The target is a phage associated protein from Neisseriaceae, possibly a single domain of it.

Target sequence: MEINRKMQNSILQHLTHHYPAEPSNDFYNELIQTYGKSEAVGNILYLEMHDLLSCNKALYIGTDIPDILWQTAQPTQKAFDFLADDGGLSAILGVVTVKLHSDTIQDLLTAKIEQADNITPTEKSRLKSLVGKMGDAALAKFTEKAIDAVTSPQIISLLQNL

Starting nanobody binder, numbered sequentially along the chain: QVQLQESGGGLVQAGGSLRLSCAASGSVDNIWTMGWYRQAPGKQRELVAAIYDDGRLRYANSVKGRFTISRDNAANTVYLQMNSLKPEDTAVYYCNVLAPLSRNWNLAYWGQGTQVTVSS

In silico complex, binder last:
Amino acid sequence: MEINRKMQNSILQHLTHHYPAEPSNDFYNELIQTYGKSEAVGNILYLEMHDLLSCNKALYIGTDIPDILWQTAQPTQKAFDFLADDGGLSAILGVVTVKLHSDTIQDLLTAKIEQADNITPTEKSRLKSLVGKMGDAALAKFTEKAIDAVTSPQIISLLQNL
Amino acid sequence: QVQLQESGGGLVQAGGSLRLSCAASGSVDNIWTMGWYRQAPGKQRELVAAIYDDGRLRYANSVKGRFTISRDNAANTVYLQMNSLKPEDTAVYYCNVLAPLSRNWNLAYWGQGTQVTVSS
Repeated sequence: MEINRKMQNSILQHLTHHYPAEPSNDFYNELIQTYGKSEAVGNILYLEMHDLLSCNKALYIGTDIPDILWQTAQPTQKAFDFLADDGGLSAILGVVTVKLHSDTIQDLLTAKIEQADNITPTEKSRLKSLVGKMGDAALAKFTEKAIDAVTSPQIISLLQNL
Repeated sequence: QVQLQESGGGLVQAGGSLRLSCAASGSVDNIWTMGWYRQAPGKQRELVAAIYDDGRLRYANSVKGRFTISRDNAANTVYLQMNSLKPEDTAVYYCNVLAPLSRNWNLAYWGQGTQVTVSS
């Protein structure tokens, strides 16, 4: 089985579109016909492992690949949030503390500083030095403030106001 | 080990009726779903009807209003009453049984199949 992002997106779109009604068995049959059973079932189970859907399975004696009881398939809240343009209620309503490794945060911030095209090389060097001196607690607190930052100018502004 | 014994197939004129039965024996504790599938020559096996242990029913659109599924939980037997039969109902009919293995996983079994032939 190979991960197929196009198939996975079509599965989630289908399930969320039909919810709370049962999904279409014709859709599942078309997945099997288009991709083969191993690829279709494998990608459905991959989505279930990520808690994007749930379903019942039937395992027949002498077979390696289960059948999906497609009529039991349902999307999760995580699937709705994943497909929402704004990240769903979890992103809109919650204050989410993202715990990242300090070296990952430092690498992200350093890359954003390099991508900035509105600051001097001297200021880039100063900001990179600032990021390199930040301890784990300071990086975590900065990440909480920057969770909605989407551009290098937004991140640069946050760093400059420290 | 689960064994399935099907009966009730045969040759019938269009507009006629047949009743299929399938008895499950062996290690048959807690059968969740019993049902019928069919396969015409050159076609894929398709669901006809299923009945759950809580009495919920499921029918293929092509048989709604003509076929009725029922089960006797004490006898572990499922029945399919087929009325207003059409030539396109001609197929081998297979009993299907699902028994829980774990959460969201079931062991599944097929019967040997019984031929239903509807002549015009």

All structures and binding effects here are computed, not measured.

Round 1 puts histidine in place of the binder's Tyr52, which grazes target Gln71, and phenylalanine in place of Asn106, which hydrogen-bonds to the backbone of target Lys57 and Leu59. Is binding preserved, improved or reduced?

Prediction: Reduced, so the starting design remains the parent sequence. His52 finds no lasting contact. Phe106 keeps the backbone pairing and rests on target Asn56 and Ala58, but loses asparagine's additional bond to Lys57. Binder Asn96 also loses its bond to target Tyr60. Either mutation could be responsible.

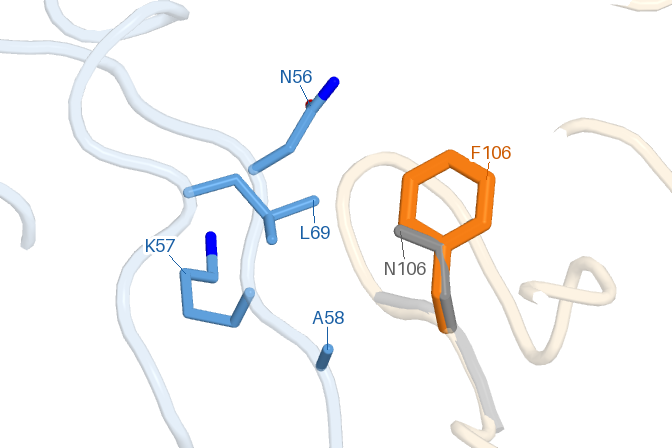
Phenylalanine in place of Asn106 near target Asn56, Lys57 and Ala58, with the old side chain gray, the new one orange and target residues blue. Dashes in these pictures mark polar contacts in a single prediction; only those that persist from model to model count as bonds in the text.

Round 2 puts asparagine in place of the binder's Leu107, which brushes target Leu59, and valine in place of Ala108, which sits against target Ala58 and Tyr60 and pairs backbones with Leu59. Would these CDR3 mutations hurt binding?

Prediction: Yes, they should hurt badly, and the parent sequence stays. No reliable binding arrangement emerges, so contacts cannot show which mutation is at fault.

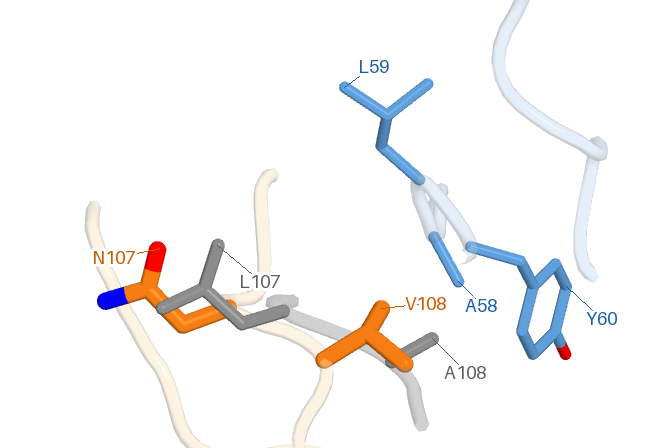
Valine in place of Ala108 and asparagine in place of Leu107, near target Ala58, Leu59 and Tyr60.

Round 3 tries only leucine in place of the binder's Ala108, whose methyl group lies by target Ala58 and Tyr60. Would this be a step backward?

Prediction: Yes, a long one, with much weaker binding expected. The complex cannot be modelled with confidence. A larger side chain may push apart backbones that must lie close to hydrogen-bond.

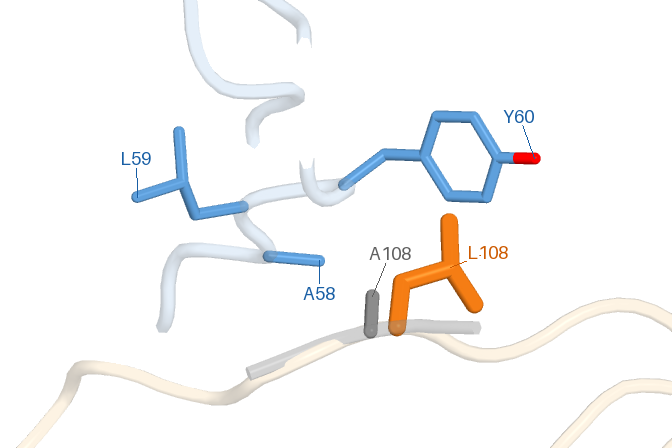
Leucine in place of Ala108, near target Ala58, Leu59 and Tyr60.

Round 4 puts tryptophan in place of the binder's Arg58, which forms a salt bridge with target Glu22 and leans on Gln71, and tyrosine in place of Leu98, which touches target Leu69. Is this an upgrade?

Prediction: No, a downgrade. Trp58 trades the salt bridge for a hydrogen bond, while Tyr98 reaches both target Ala58 and Leu69. The binder loses its Asn96 bond to Tyr60 and its Tyr109 contact with Ile61, so the added bulk may shift the fit.

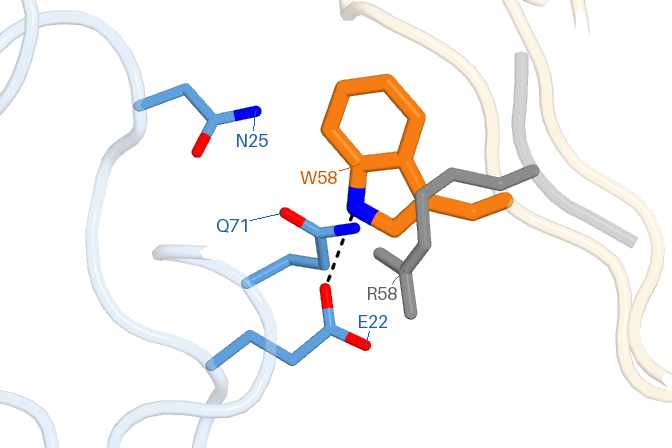
Tryptophan in place of Arg58, near target Glu22, Asn25 and Gln71.

Round 5 puts serine in place of the binder's Arg58, the partner of target Glu22, and arginine in place of Asn96, which hydrogen-bonds to target Tyr60. Does affinity improve?

Prediction: No, predicted affinity drops. Ser58 only skims target Gln71, and Arg96 only skims Leu69. The salt bridge and the Tyr60 bond disappear together, so their costs cannot be separated.

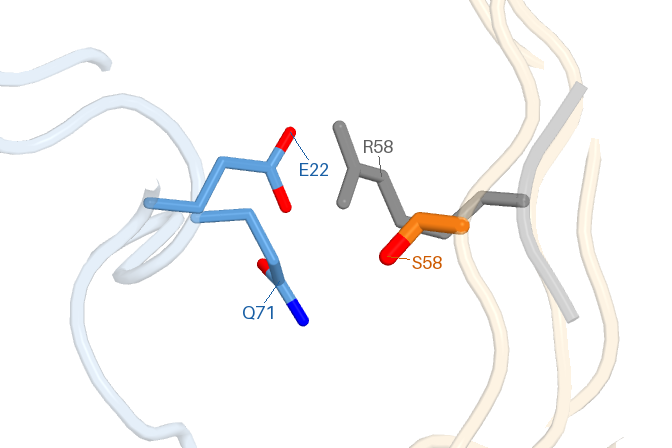
Serine in place of Arg58, near target Glu22 and Gln71.

Round 6 tries isoleucine in place of the binder's Ala108, which nestles against target Ala58 and Tyr60. What is the call: keep, cut or indifferent?

Prediction: Cut; modelled binding worsens sharply. No dependable complex is found. Isoleucine branches right beside the backbone and, like leucine, probably needs more room than this site offers.

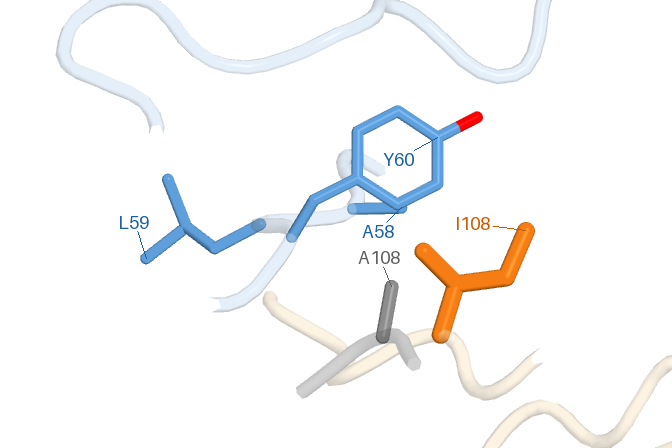
Isoleucine in place of Ala108, near target Ala58, Leu59 and Tyr60.

Round 7 tries aspartate in place of the binder's Asn104, which touches target Cys55 and pairs backbones with Lys57. Is binding preserved, improved or reduced?

Prediction: Reduced. The backbone bond survives, but the Cys55 contact goes and Asp104 brings a negative charge close to target Glu48. The side chains are nearly identical in shape, so repulsion is a likely cause.

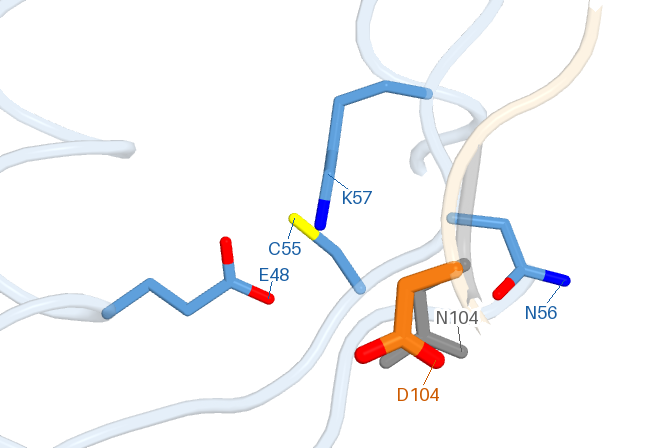
Aspartate in place of Asn104, near target Glu48, Cys55 and Lys57.

Round 8 puts glutamine in place of the binder's Asn106 and proline in place of Ala108. Both original residues form backbone bonds with target Leu59, and Asn106 also with Lys57. Would this hurt binding?

Prediction: Yes, it is expected to hurt greatly. The binder's placement becomes uncertain. Proline lacks a backbone NH and could break the pairing, though glutamine's share is unknown.

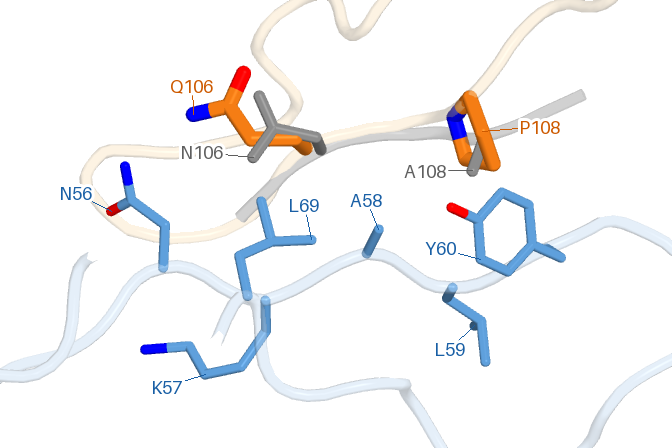
Glutamine in place of Asn106 and proline in place of Ala108, along target Asn56 to Tyr60.

Round 9 puts proline in place of the binder's Leu98, which rests on target Leu69, and histidine in place of Asn104, which contacts target Cys55 and Lys57. Would this be a step backward?

Prediction: Yes, computed binding is far worse. There is no trustworthy structure to inspect. Proline might distort CDR3, or histidine's ring might fit poorly.

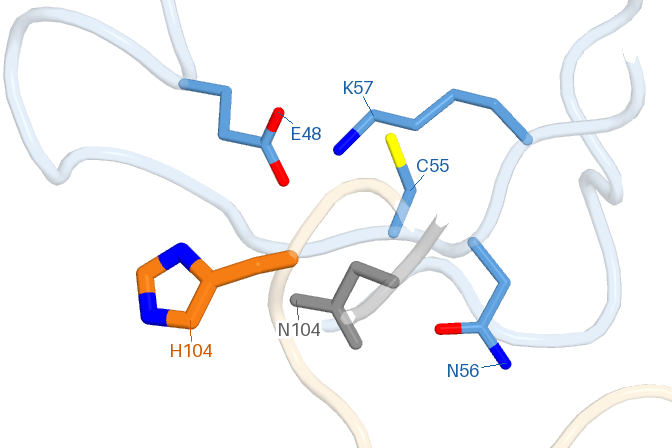
Histidine in place of Asn104, near target Glu48, Cys55 and Lys57.

Round 10 tries isoleucine in place of the binder's Asn96, the hydrogen-bonding partner of target Tyr60. Is this an upgrade?

Prediction: No, a steep downgrade. Ile96 cannot make that bond and hardly reaches Tyr60, while the binder's packing on target Cys55 and Ala58 also lapses. Arginine lost the same bond, suggesting that a short polar side chain suits this spot.

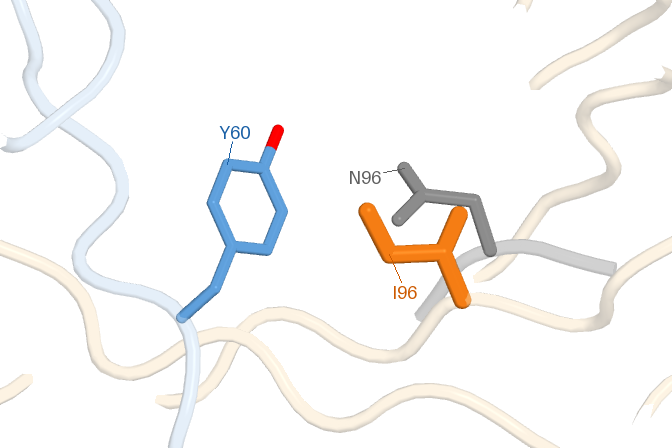
Isoleucine in place of Asn96, near target Tyr60.

Round 11 tries phenylalanine in place of the binder's Asn104, which lies against target Cys55 and bonds to the Lys57 backbone. Does affinity improve?

Prediction: No, predicted affinity falls a long way. Phe104 keeps the backbone bond and contacts target Ser54 instead of Cys55. That hardly explains so large a loss, though a bulky nonpolar ring may be ill suited near Glu48.

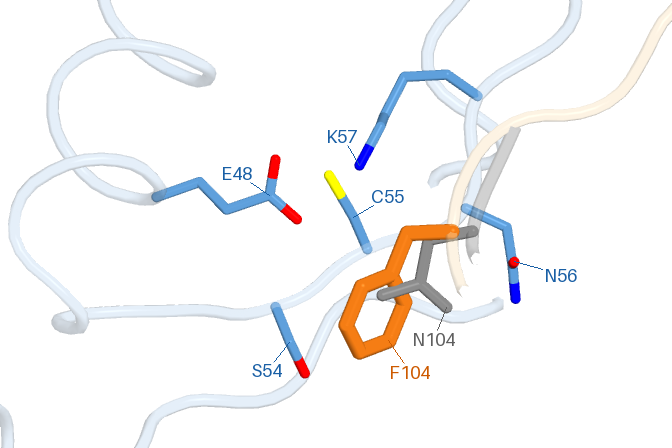
Phenylalanine in place of Asn104, near target Glu48, Ser54, Cys55 and Lys57.

Round 12 tries isoleucine in place of the binder's Leu98, which makes a hydrophobic contact with target Leu69. Keep, cut or indifferent?

Prediction: Cut; binding is expected to worsen. Ile98 still meets Leu69, but packing elsewhere on target Cys55, Asn56 and Ala58 is lost. The different branching may nudge neighboring binder residues out of position.

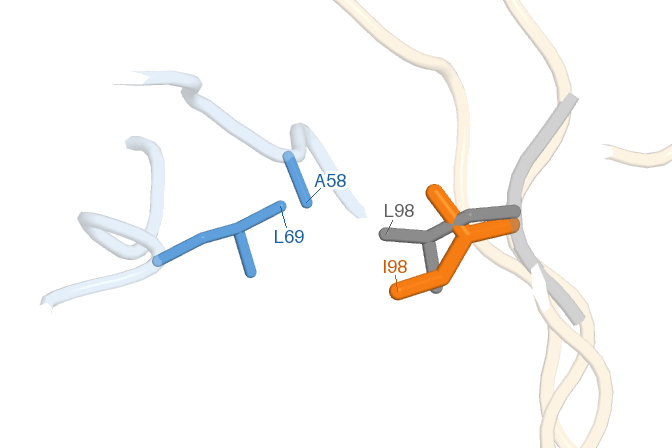
Isoleucine in place of Leu98, near target Ala58 and Leu69.

Round 13 puts valine in place of the binder's Asn104, beside target Cys55 and Lys57, and asparagine in place of Tyr109, which lies on target Ile61. Is binding preserved, improved or reduced?

Prediction: Greatly reduced, and the parent sequence is still the starting design. No convincing complex forms. Either mutation may contribute, although every replacement for Asn104 so far has accompanied a decline.

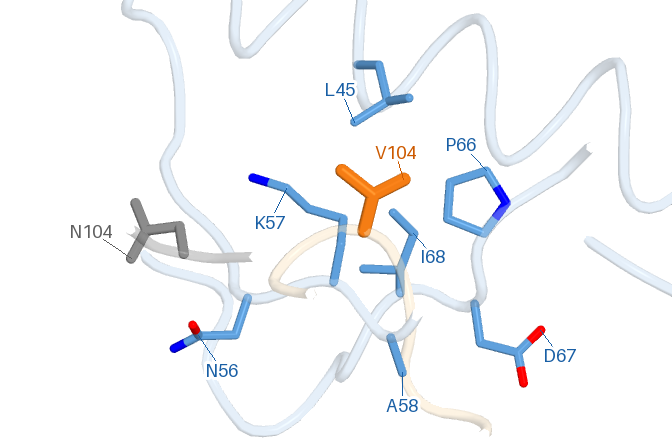
Valine in place of Asn104, laid onto the parent sequence's pose near target Asn56, Lys57 and Ala58.

Round 14 tries glycine in place of the binder's Ala108, which touches target Ala58 and Tyr60 and pairs backbones with Leu59. Would this hurt binding?

Prediction: No, it should help, and this becomes the parent sequence. Gly108 keeps only the backbone bond, and binder Asn104 lets go of target Cys55. Since larger residues fared so poorly here, even a methyl group may crowd the paired backbones.

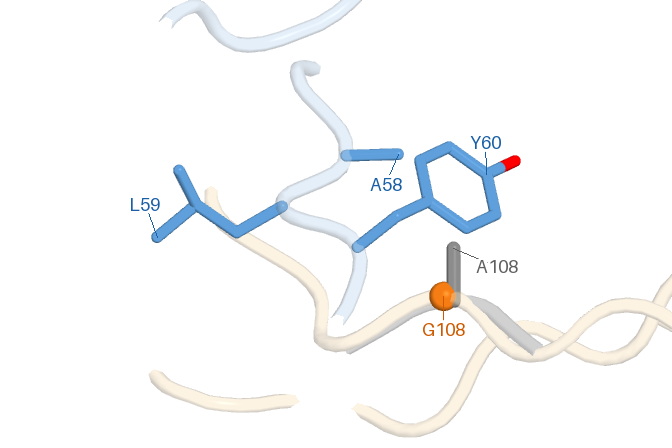
Glycine in place of Ala108, near target Ala58, Leu59 and Tyr60.

Round 15 puts serine in place of the binder's Arg58, which engages target Glu22 and Gln71, and histidine in place of Asn106, which bonds to the backbone of target Lys57 and Leu59. Would this be a step backward?

Prediction: No, a step forward, and both mutations join the parent sequence. Ser58 hydrogen-bonds to Glu22 and touches Gln71. His106 keeps the backbone pairing while bonding to and resting on target Asn56. Binder Leu47 and Tyr52 now engage Gln71, and Tyr52 also meets Thr72, perhaps because serine lets this face approach more closely. Neither mutation can be credited alone, but the result casts suspicion on Arg96 in round 5.

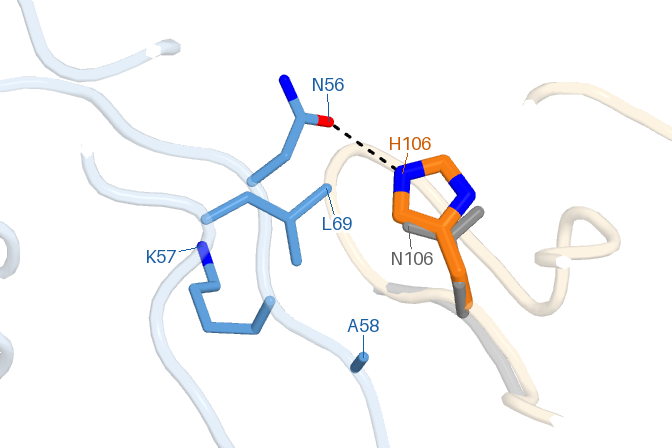
Histidine in place of Asn106, near target Asn56, Lys57 and Ala58.

Round 16 puts threonine in place of the binder's Leu57, which just reaches target Glu22, and leucine in place of Ala99, which has no stable target contact. Is this an upgrade?

Prediction: Yes, an upgrade, and both mutations are carried forward. Thr57 still only grazes Glu22 and Leu99 has no lasting partner, so the contacts do not explain the gain.

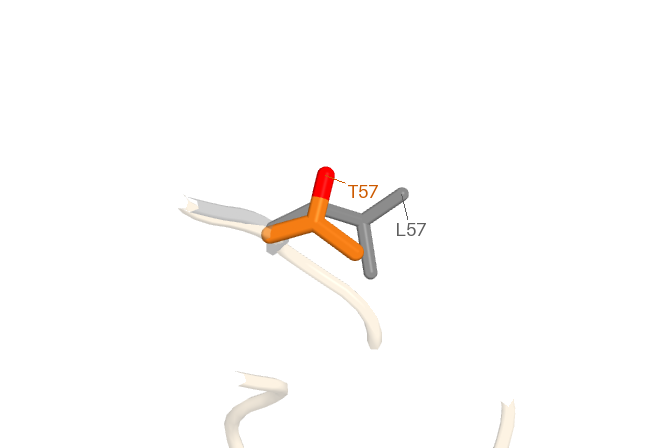
Threonine in place of Leu57, with no target residue close enough to draw.

Round 17 puts leucine in place of the binder's His106, which hydrogen-bonds to target Asn56, and valine in place of Tyr109, which now only brushes target Tyr60. Does affinity improve?

Prediction: No, modelled affinity drops steeply. Leu106 keeps the backbone pairing and touches target Ala58, but cannot bond to Asn56. Binder Trp32 leaves Asn56 and Leu69, and Tyr52 loses its Gln71 bond. Losing polarity at 106 may matter, but Val109, still only brushing Tyr60, could share the blame.

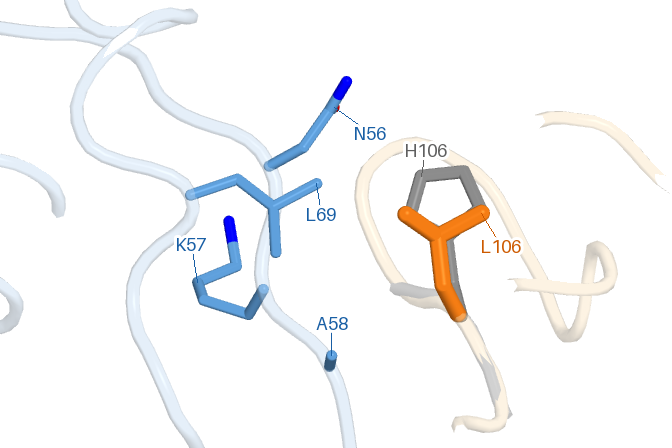
Leucine in place of His106, near target Asn56, Lys57 and Ala58.

Round 18 restores leucine in place of the binder's Thr57, lightly touching target Glu22, and asparagine in place of His106, bonded to target Asn56. Keep, cut or indifferent?

Prediction: Indifferent; computed binding is about flat, and the parent sequence stays. Leu57 remains peripheral, while Asn106 keeps both the Asn56 bond and the backbone pairing. Either polar residue therefore seems workable at 106.

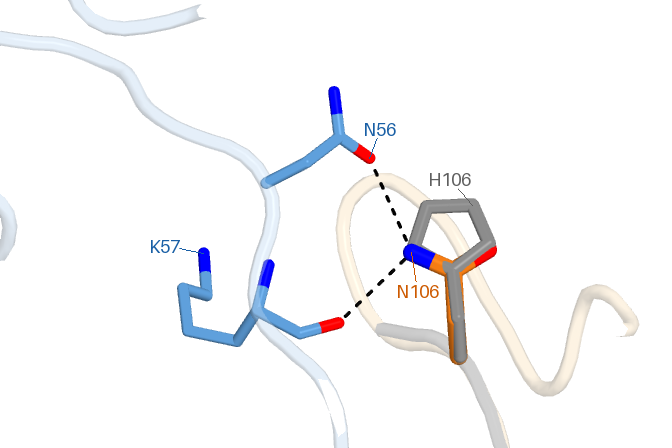
Asparagine in place of His106, near target Asn56 and Lys57.

The best design is the one from round 16, carrying Thr57, Ser58, Leu99, His106 and Gly108. It is predicted to bind far better than the starting design, with a confidently modelled interface.

Final binder sequence: QVQLQESGGGLVQAGGSLRLSCAASGSVDNIWTMGWYRQAPGKQRELVAAIYDDGRTSYANSVKGRFTISRDNAANTVYLQMNSLKPEDTAVYYCNVLLPLSRNWHLGYWGQGTQVTVSS

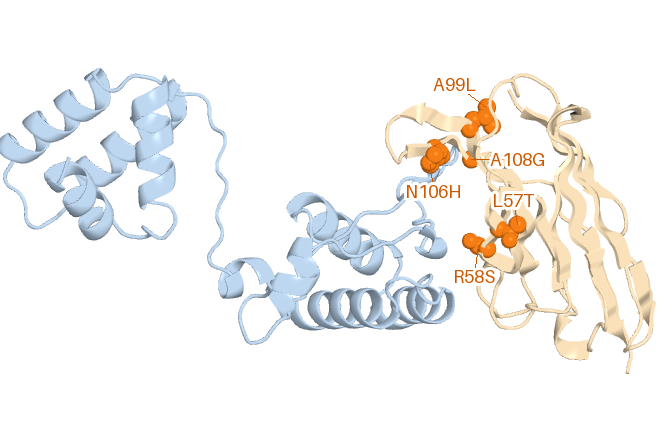
The final complex, with the target pale blue, the binder pale orange and the side chains that differ from the start as orange spheres.

The predictions favor a binder whose CDR3 positions 104, 106 and 108 pair backbones with target Lys57 and Leu59. They favor neutral asparagine at 104, a hydrogen-bonding histidine or asparagine at 106 facing target Asn56, and glycine at 108. Binder Asn96 supplies a short polar partner for target Tyr60, and Leu98 covers target Ala58 and Leu69. In CDR2, small polar Ser58 and aromatic Tyr52 together address target Glu22, Gln71 and Thr72, with no salt bridge required.

Several untested binder residues also carry the modelled interface: Trp32 on target Asn56 and Leu69, Trp105 on Lys57, Leu59 and Pro66, Trp110 on Tyr60, Leu47 on Gln71, and Gln44 at Asn29 and Ile32. The predictions disfavor anything larger than alanine at binder position 108, negative charge or a bulky nonpolar ring at 104, and isoleucine at 96 or 98. Proline in CDR3 also looks risky, though it was only tried alongside other mutations.